# Side-chain replacements in a minibinder against Pedobacter DinB

The surface covered by the binder on the damage-inducible protein DinB from Pedobacter comprised the end of a helix, the partly acidic loop that follows it, and a nearby strand. The binder, a 75-residue miniprotein, faced this surface mainly with its β-strands. All complexes were modelled, and every binding outcome is a prediction from them rather than a measurement.

Target sequence: MKDYFFNLLAFDHWTNVRLIQSMQTATDIPQRAKDLFNHLLATTRVWRSRMAGEMQDVEVWEKFDEQEWQELLDQNYQLMKGFMEQLQVEDLHRKIRYYNTKGVAYETIVSDILTHLIVHSGYHQGQIVSLMKPFLSTYPDLMYITYTREKK

Starting binder sequence: MRRVRVAGLDIEVLARRKRDRDGRPVVYFNFLVRDEDGNYFHVIFYEAADDDDDDDALVERGIRRLLRMLGLPAV

Computed backbone of the complex, before any changes:
Amino acid sequence: MKDYFFNLLAFDHWTNVRLIQSMQTATDIPQRAKDLFNHLLATTRVWRSRMAGEMQDVEVWEKFDEQEWQELLDQNYQLMKGFMEQLQVEDLHRKIRYYNTKGVAYETIVSDILTHLIVHSGYHQGQIVSLMKPFLSTYPDLMYITYTREKK
Amino acid sequence: MRRVRVAGLDIEVLARRKRDRDGRPVVYFNFLVRDEDGNYFHVIFYEAADDDDDDDALVERGIRRLLRMLGLPAV
Repeated sequence: MKDYFFNLLAFDHWTNVRLIQSMQTATDIPQRAKDLFNHLLATTRVWRSRMAGEMQDVEVWEKFDEQEWQELLDQNYQLMKGFMEQLQVEDLHRKIRYYNTKGVAYETIVSDILTHLIVHSGYHQGQIVSLMKPFLSTYPDLMYITYTREKK
Repeated sequence: MRRVRVAGLDIEVLARRKRDRDGRPVVYFNFLVRDEDGNYFHVIFYEAADDDDDDDALVERGIRRLLRMLGLPAV
């Protein structure tokens, strides 16, 4: 169901906007937290390019400046929404081929890639919040259930 | 970004010069490969490079490695 994934992409964007805002209020941002957030931004570009059959040069551990974070996040959201708008429901089962750096071939269906992006984002957001704890007076609430109560 | 046609494939090539963990020069390659049936996939790898290597020669080396990975004859 495309609507399910549109909702999850909106949730993911909502969480990352809140995470950026939280980091902007912190007394410091550890380098590992910056690296992980850059990784989230980069990973979306890489997987979207694989699904769409488009070229791009972002590596999964690309370095972006903190000043670019909000713009890149919004860009990623628009690119993913555009991809989803072009997608037919049948395409959720389409296999995406790619090779790793050792020449091993993989096939992953579109719905698993979309699911991976959401789960992967939550996993690393947890790591980022944990690293940020000494530098925050309050923690961001990034829970899906909170999102469902607020999206009205 | 460079496009070539080889062995019935359309290949977009992006190459970016970098340094590995030991400071040695490498090239990051990203290939977008399309076959005649409309199938496509990405291949990403790193190749050793010298700072003096010619860009066209590096791209040719990358394509030869790509063809070997795909089980295709190098031309």

Each mutant carried one replacement in the binder and was compared with the working design, the best sequence up to that point.

## 1. p.Glu12Ile

Glu12, on the binder's second strand, only grazed target Met55. Isoleucine was predicted to be tolerated, and the starting sequence remained the working design. Ile12 packed against Met55, but binder Leu14 lost its own contact with that residue, so one hydrophobic contact may simply have displaced another.

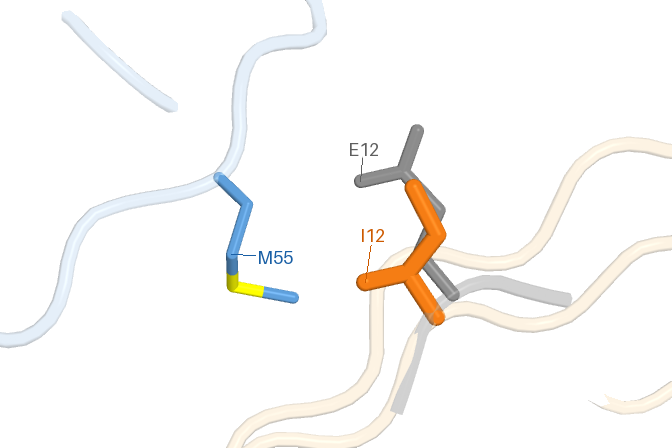
The p.Glu12Ile replacement beside target Met55, with the old side chain in gray, the new one in orange and target residues in blue. Throughout, dashed lines are the polar contacts of just the one model drawn; a bond that most other predictions lack is treated as absent in the text.

## 2. p.His42Phe

His42, on the fourth strand, lay against target Arg50, hydrogen-bonded to the backbone of Glu54 and paired backbone to backbone with Tyr99. With phenylalanine, predicted affinity rose, and this mutant became the working design.

Phe42 packed against target Ser49, Arg50, Gly53 and Met55, and its backbone paired with Arg97 as well as Tyr99. Binder Tyr40 also gained hydrogen bonds to the backbone of target Arg50 and Gly53. A larger, nonpolar ring probably filled the junction of helix and loop well enough to outweigh the lost histidine hydrogen bond.

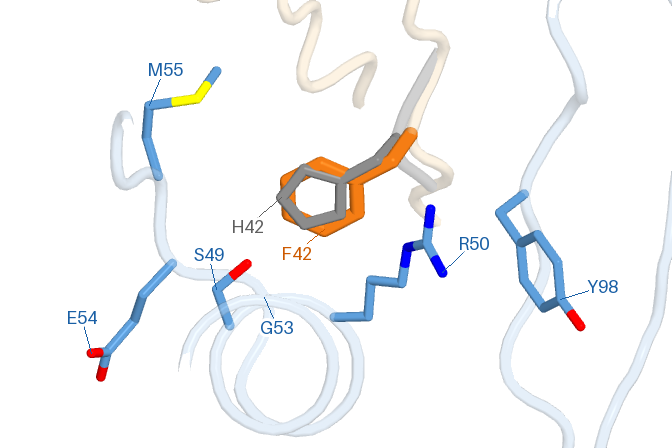
The p.His42Phe replacement with target Ser49, Arg50, Gly53, Glu54, Met55 and Tyr98.

## 3. p.Tyr40Asp

Tyr40, also on the fourth strand, rested on target Gly53 and hydrogen-bonded to Arg94 and to the backbone of Arg50, Met51 and Gly53. Aspartate was predicted to be severely damaging and was discarded. Asp40 made only glancing contact with target Gly53 and Arg97. It was probably too short to reach the end of the helix, where exposed backbone carbonyls would in any case suit a hydroxyl donor better than a carboxylate.

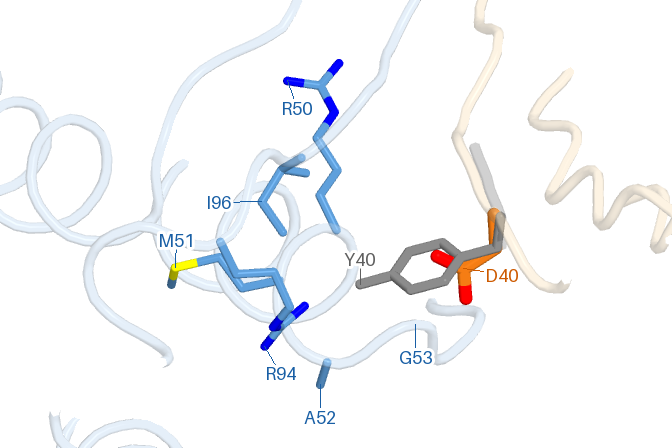
The p.Tyr40Asp replacement near target Arg50, Met51, Gly53 and Arg94.

## 4. p.Met69Ile

Met69, in the binder's helix, made marginal contact with target Gly103. Isoleucine left predicted affinity about the same and was not retained. Ile69 packed on target Tyr99 and Gly103, while binder Phe42 lost its backbone bond to target Arg97 and binder Leu32 its contact with target Glu54. The gains and losses may have cancelled.

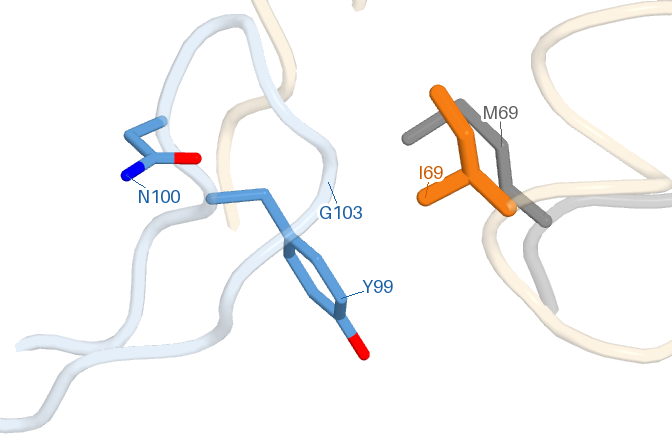
The p.Met69Ile replacement near target Tyr99, Asn100 and Gly103.

## 5. p.Arg16Lys

Arg16, on the second strand, formed salt bridges with target Asp57, Glu59 and Glu62 and a hydrogen bond to the Asp57 backbone. Lysine was predicted to be tolerated, leaving the working design as it was. Lys16 kept the backbone bond and the Glu62 bridge, and binder Lys18 gained a bridge to target Glu62. Positive charge near this acidic loop seemed to matter more than the exact pairing.

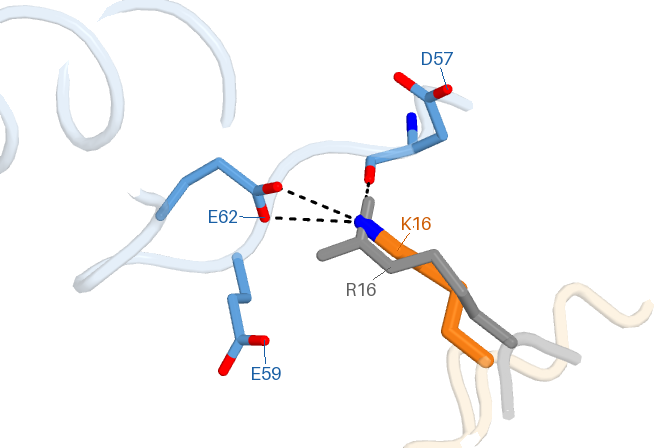
The p.Arg16Lys replacement facing target Asp57, Glu59 and Glu62.

## 6. p.Met69His

Met69, still only brushing target Gly103, was next replaced with histidine. The modelled interaction was essentially unchanged, and methionine stayed. His69 lay against target Tyr99 and Gly103, but binder Leu70 lost its contact with Tyr99 and binder Phe42 its contact with target Gly53. With both isoleucine and histidine accepted, this peripheral position appeared undemanding.

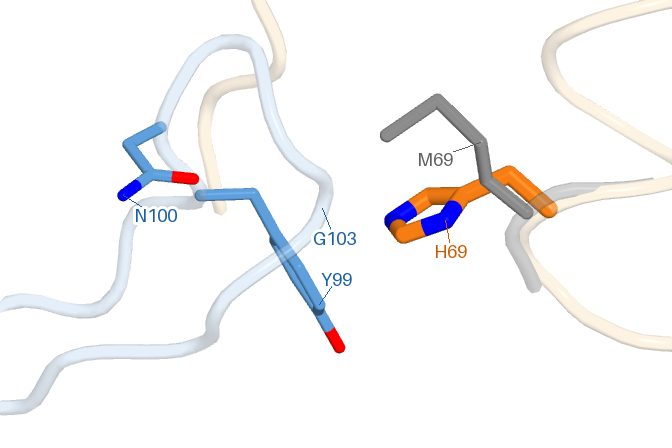
The p.Met69His replacement near target Tyr99, Asn100 and Gly103.

## 7. p.Asn30Asp

Asn30, on the third strand, packed on target Met55 and hydrogen-bonded to the backbone of Gln56. Aspartate was expected to reduce affinity and was rejected. Asp30 still touched Met55, but the hydrogen bond disappeared, as did the one between binder Tyr46 and target Glu59. Aspartate lacks the donor group of asparagine, and its charge may have been unfavorable beside an already acidic loop.

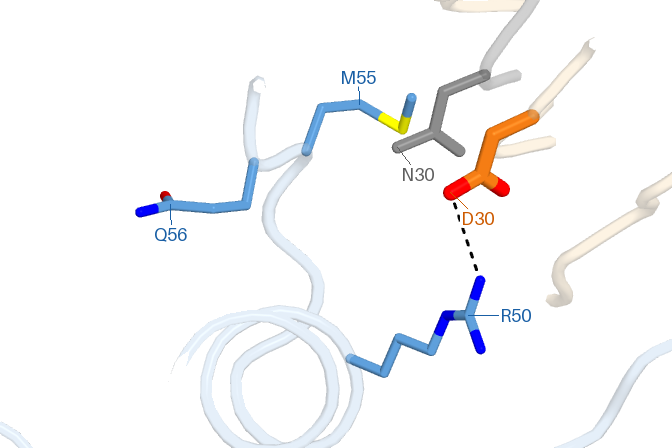
The p.Asn30Asp replacement with target Arg50, Met55 and Gln56.

## 8. p.Met1Arg

Met1, at the binder's amino terminus, leaned on target Met55. Predicted affinity fell with arginine, so methionine was kept. Arg1 packed on the same residue, and the contacts did not explain the decline. A charged side chain may be a poorer partner for the nonpolar Met55.

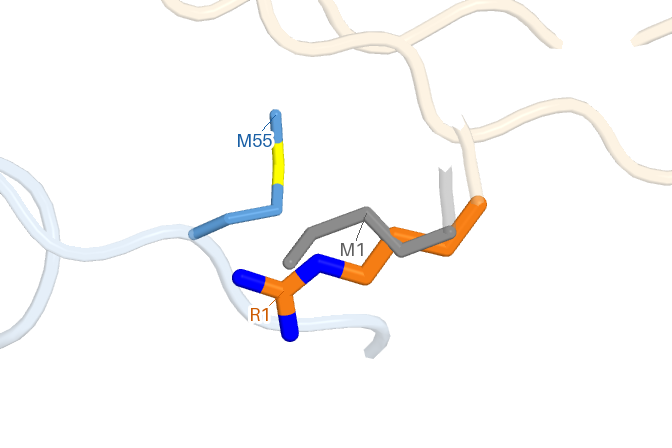
The p.Met1Arg replacement beside target Met55.

## 9. p.Phe41Trp

Phe41, on the fourth strand, packed against target Arg97 and Tyr99. The modelled interaction got weaker with tryptophan, and the mutant was set aside. Trp41 touched the same residues, so the contacts offered no clear cause. Its larger ring may have been harder to accommodate where the binder and target strands met.

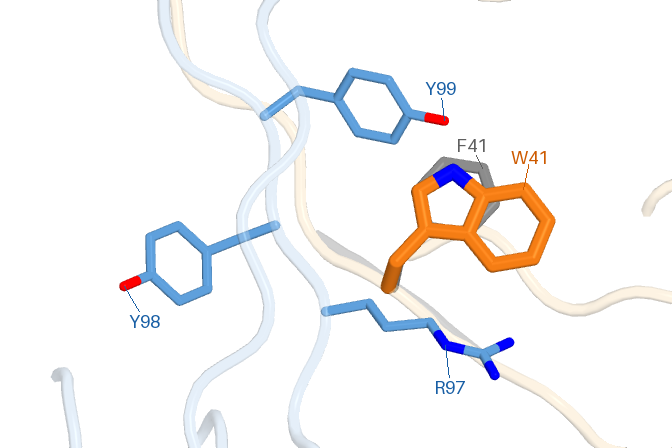
The p.Phe41Trp replacement against target Arg97, Tyr98 and Tyr99.

## 10. p.Tyr40Glu

Tyr40, which lay on target Gly53 and bonded to Arg94 and the backbone at the helix end, was replaced with glutamate. Predicted affinity dropped sharply, and tyrosine was retained. The mutant could not be placed reliably on the target, so no new contacts could be assigned. Although longer than aspartate, glutamate likewise offers neither a ring nor a hydroxyl, which may explain the similar result.

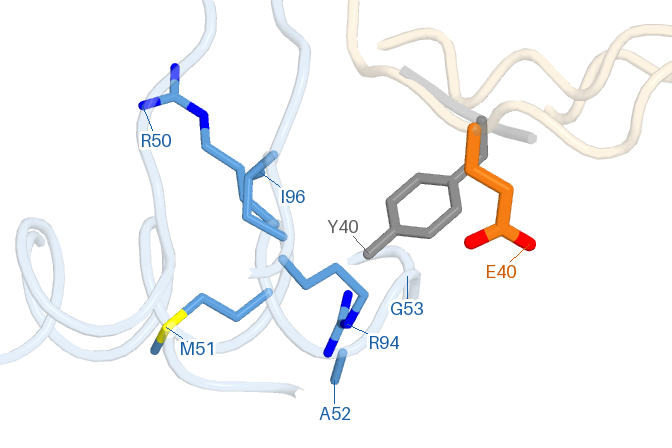
The p.Tyr40Glu replacement, shown with target Arg50, Met51, Gly53 and Arg94.

## 11. p.Glu12Met

Glu12, with its faint contact to target Met55, was changed to methionine. No appreciable change in affinity was predicted, and the replacement was not adopted. Met12 packed on Met55 without disturbing other contacts. As with isoleucine, added hydrophobic contact here brought no evident benefit, perhaps because several binder residues already covered Met55.

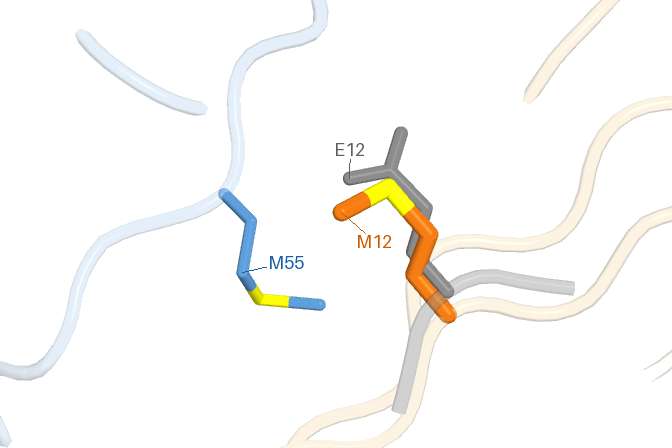
The p.Glu12Met replacement beside target Met55.

## 12. p.Ile44Pro

Ile44, on the fourth strand, loosely approached target Arg50, Tyr99, Asn100 and Thr101. Proline was predicted to be advantageous and joined Phe42 in the working design.

Pro44 packed against target Tyr99, Asn100 and Thr101. Hydrogen bonds were lost elsewhere, from binder Asn30, Tyr40 and Phe42 to target Gln56, Arg94 and Arg97, respectively. Proline often disrupts strands, but here its compact ring and restricted backbone may have matched the place where the target's strand turns into a loop.

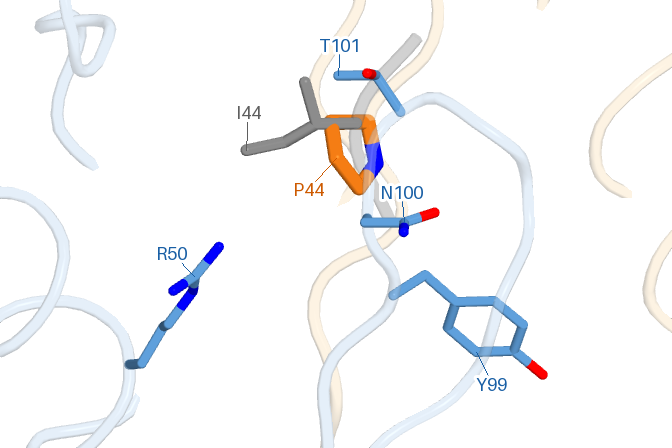
The p.Ile44Pro replacement with target Arg50, Tyr99, Asn100 and Thr101.

## 13. p.Arg68Ala

Arg68, in the binder's helix, had no persistent contact with the target. Alanine was predicted to be tolerated but was not carried forward. Ala68 also stayed clear of the target, and a helix-compatible residue outside the interface presumably had little to alter.

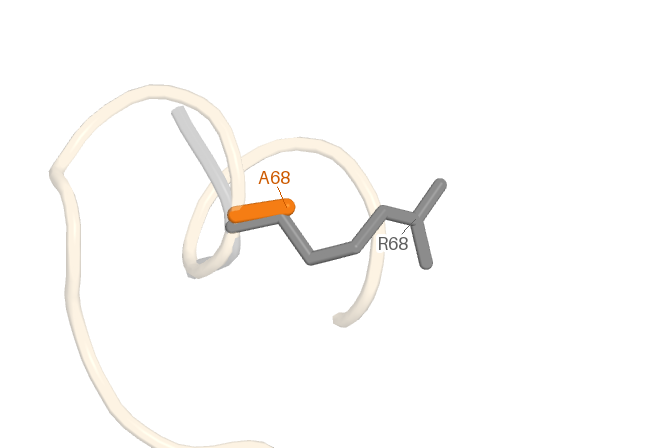
The p.Arg68Ala replacement, with no target residue near enough to be drawn.

## 14. p.Leu32Ser

Leu32, on the third strand, only skimmed target Gly53 and Met55 in the working design. Serine was expected to reduce affinity greatly and was discarded. No dependable binding arrangement emerged. The light contacts of leucine did not account for so large an effect; it may have supported neighboring binder side chains in a way that a small polar residue could not.

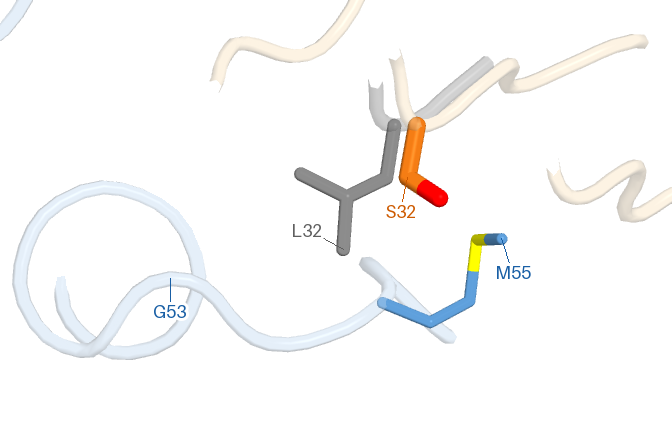
The p.Leu32Ser replacement, shown with target Gly53 and Met55.

## 15. p.Pro44Met

Pro44 sat against target Tyr99, Asn100 and Thr101. Methionine was predicted to be damaging, so proline remained. Met44 touched these residues and Arg50 only lightly, much as isoleucine had. The hydrogen bonds from binder Tyr40 to target Arg94 and from binder Phe42 to target Arg97 returned, suggesting that close fit at position 44 was worth more than those bonds.

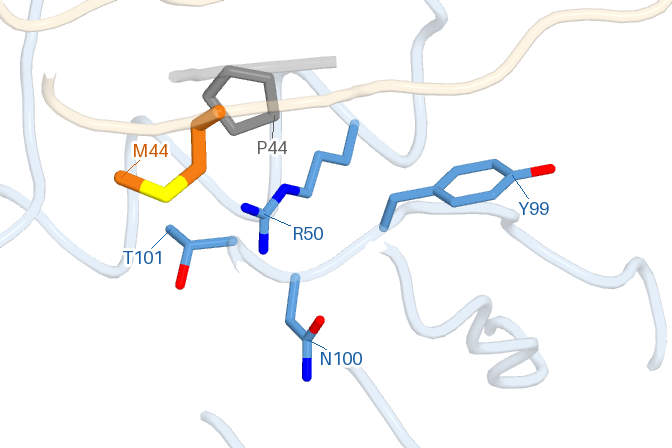
The p.Pro44Met replacement with target Arg50, Tyr99, Asn100 and Thr101.

## 16. p.Leu32Phe

Leu32, at the fringe of target Gly53 and Met55, was replaced with phenylalanine. The modelled interaction became far weaker, and leucine was kept. Again the binder's placement was too uncertain to interpret. Because both a smaller polar residue and a larger nonpolar one fared badly, the position probably required something close to leucine in size and shape.

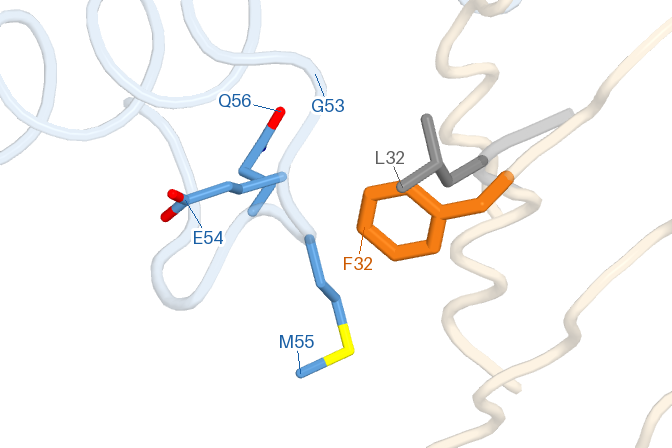
The p.Leu32Phe replacement, shown with target Gly53, Glu54, Met55 and Gln56.

## 17. p.Phe42Glu

Phe42 packed against target Ser49, Arg50, Gly53, Glu54 and Met55, with its backbone paired to Tyr99. Glutamate caused a large fall in predicted affinity and was rejected.

Glu42 kept the backbone pairing, hydrogen-bonded to target Ser49 and the Gln56 backbone, and packed on Gln56. The broad packing of the ring was gone, however, and binder Tyr40 lost its bonds to the backbone of target Arg50 and Gly53. Taken with the histidine comparison, this suggested that nonpolar bulk served the site better than side-chain hydrogen bonds.

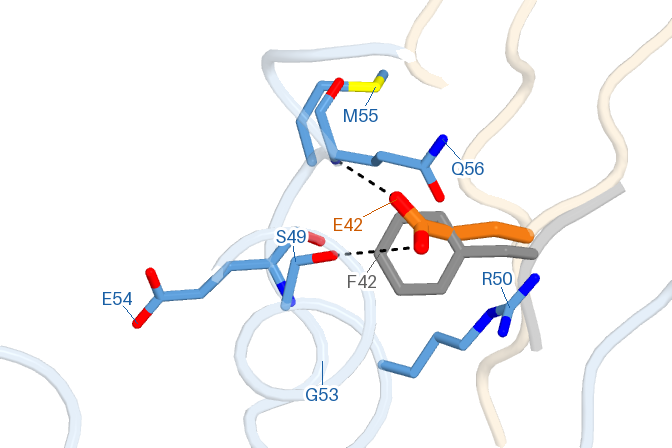
The p.Phe42Glu replacement with target Ser49, Arg50, Gly53, Glu54, Met55 and Gln56.

## 18. p.Tyr40Glu

This replacement was repeated with Pro44 present. Tyr40 now lacked its bond to target Arg94 but still packed on Gly53 and bonded to the backbone of Arg50, Met51 and Gly53. Glutamate was predicted to be damaging, though less severely than before, and was not kept. Glu40 hardly reached target Gly53 and Arg97. The result pointed to the ring and its bonds to the target backbone as the likely contribution of tyrosine.

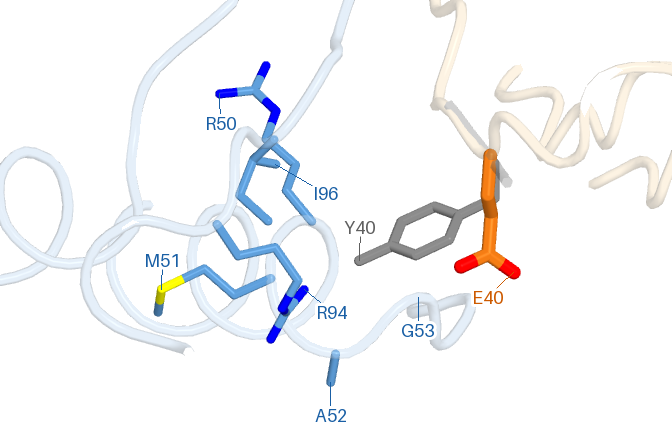
The p.Tyr40Glu replacement in the Pro44 background, near target Arg50, Met51, Gly53 and Arg94.

## 19. p.Phe41Val

Phe41, lying against target Arg97 and Tyr99, was replaced with valine. This was expected to enhance affinity, and the mutant became the working design. Val41 packed on target Tyr98 as well as Arg97 and Tyr99, and binder Leu70 regained contact with Tyr99. A small, β-branched residue favors strand geometry and may have let the chains sit closer, consistent with the opposite effect of tryptophan.

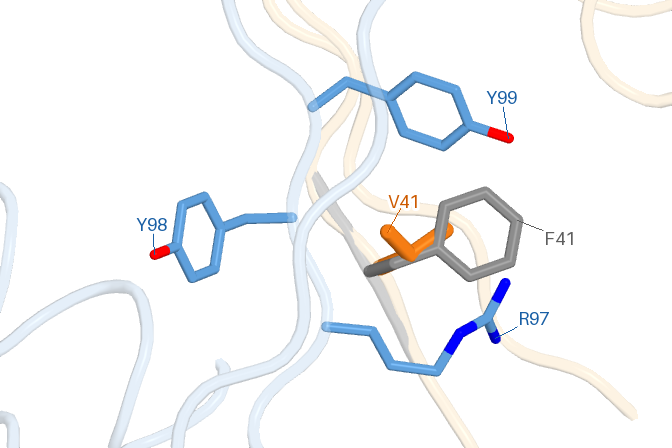
The p.Phe41Val replacement against target Arg97, Tyr98 and Tyr99.

## The final design and what the target favors

The best design was p.Phe41Val/p.His42Phe/p.Ile44Pro. Its interface was modelled with confidence, and its predicted binding was far better than that of the starting binder.

Final binder sequence: MRRVRVAGLDIEVLARRKRDRDGRPVVYFNFLVRDEDGNYVFVPFYEAADDDDDDDALVERGIRRLLRMLGLPAV

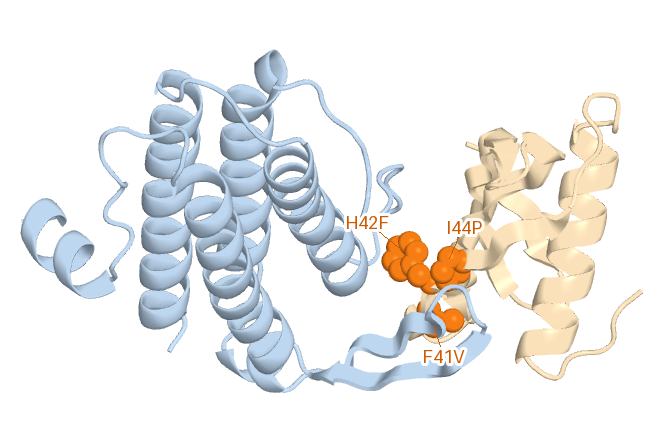
The whole final complex, with the target in pale blue, the binder in pale orange and the side chains that differ from the start as orange spheres.

The predictions favored an interface carried by the binder's fourth strand, paired through its backbone with target Tyr99. They preferred tyrosine at binder position 40 to bond to the end of the target helix, and a small branched residue at 41 against target Arg97 to Tyr99. Position 42 did best with a nonpolar aromatic ring spanning target Ser49 to Met55, and position 44 with proline beside target Tyr99 to Thr101.

Around this core, the models favored leucine at binder position 32, the neutral asparagine at 30 and methionine at 1. Either arginine or lysine served at 16, opposite the target's acidic loop, and positions 12, 68 and 69 accepted every replacement tried. The predictions argued against acidic residues at 30, 40 and 42, tryptophan at 41, methionine at 44, arginine at 1, and either serine or phenylalanine at 32.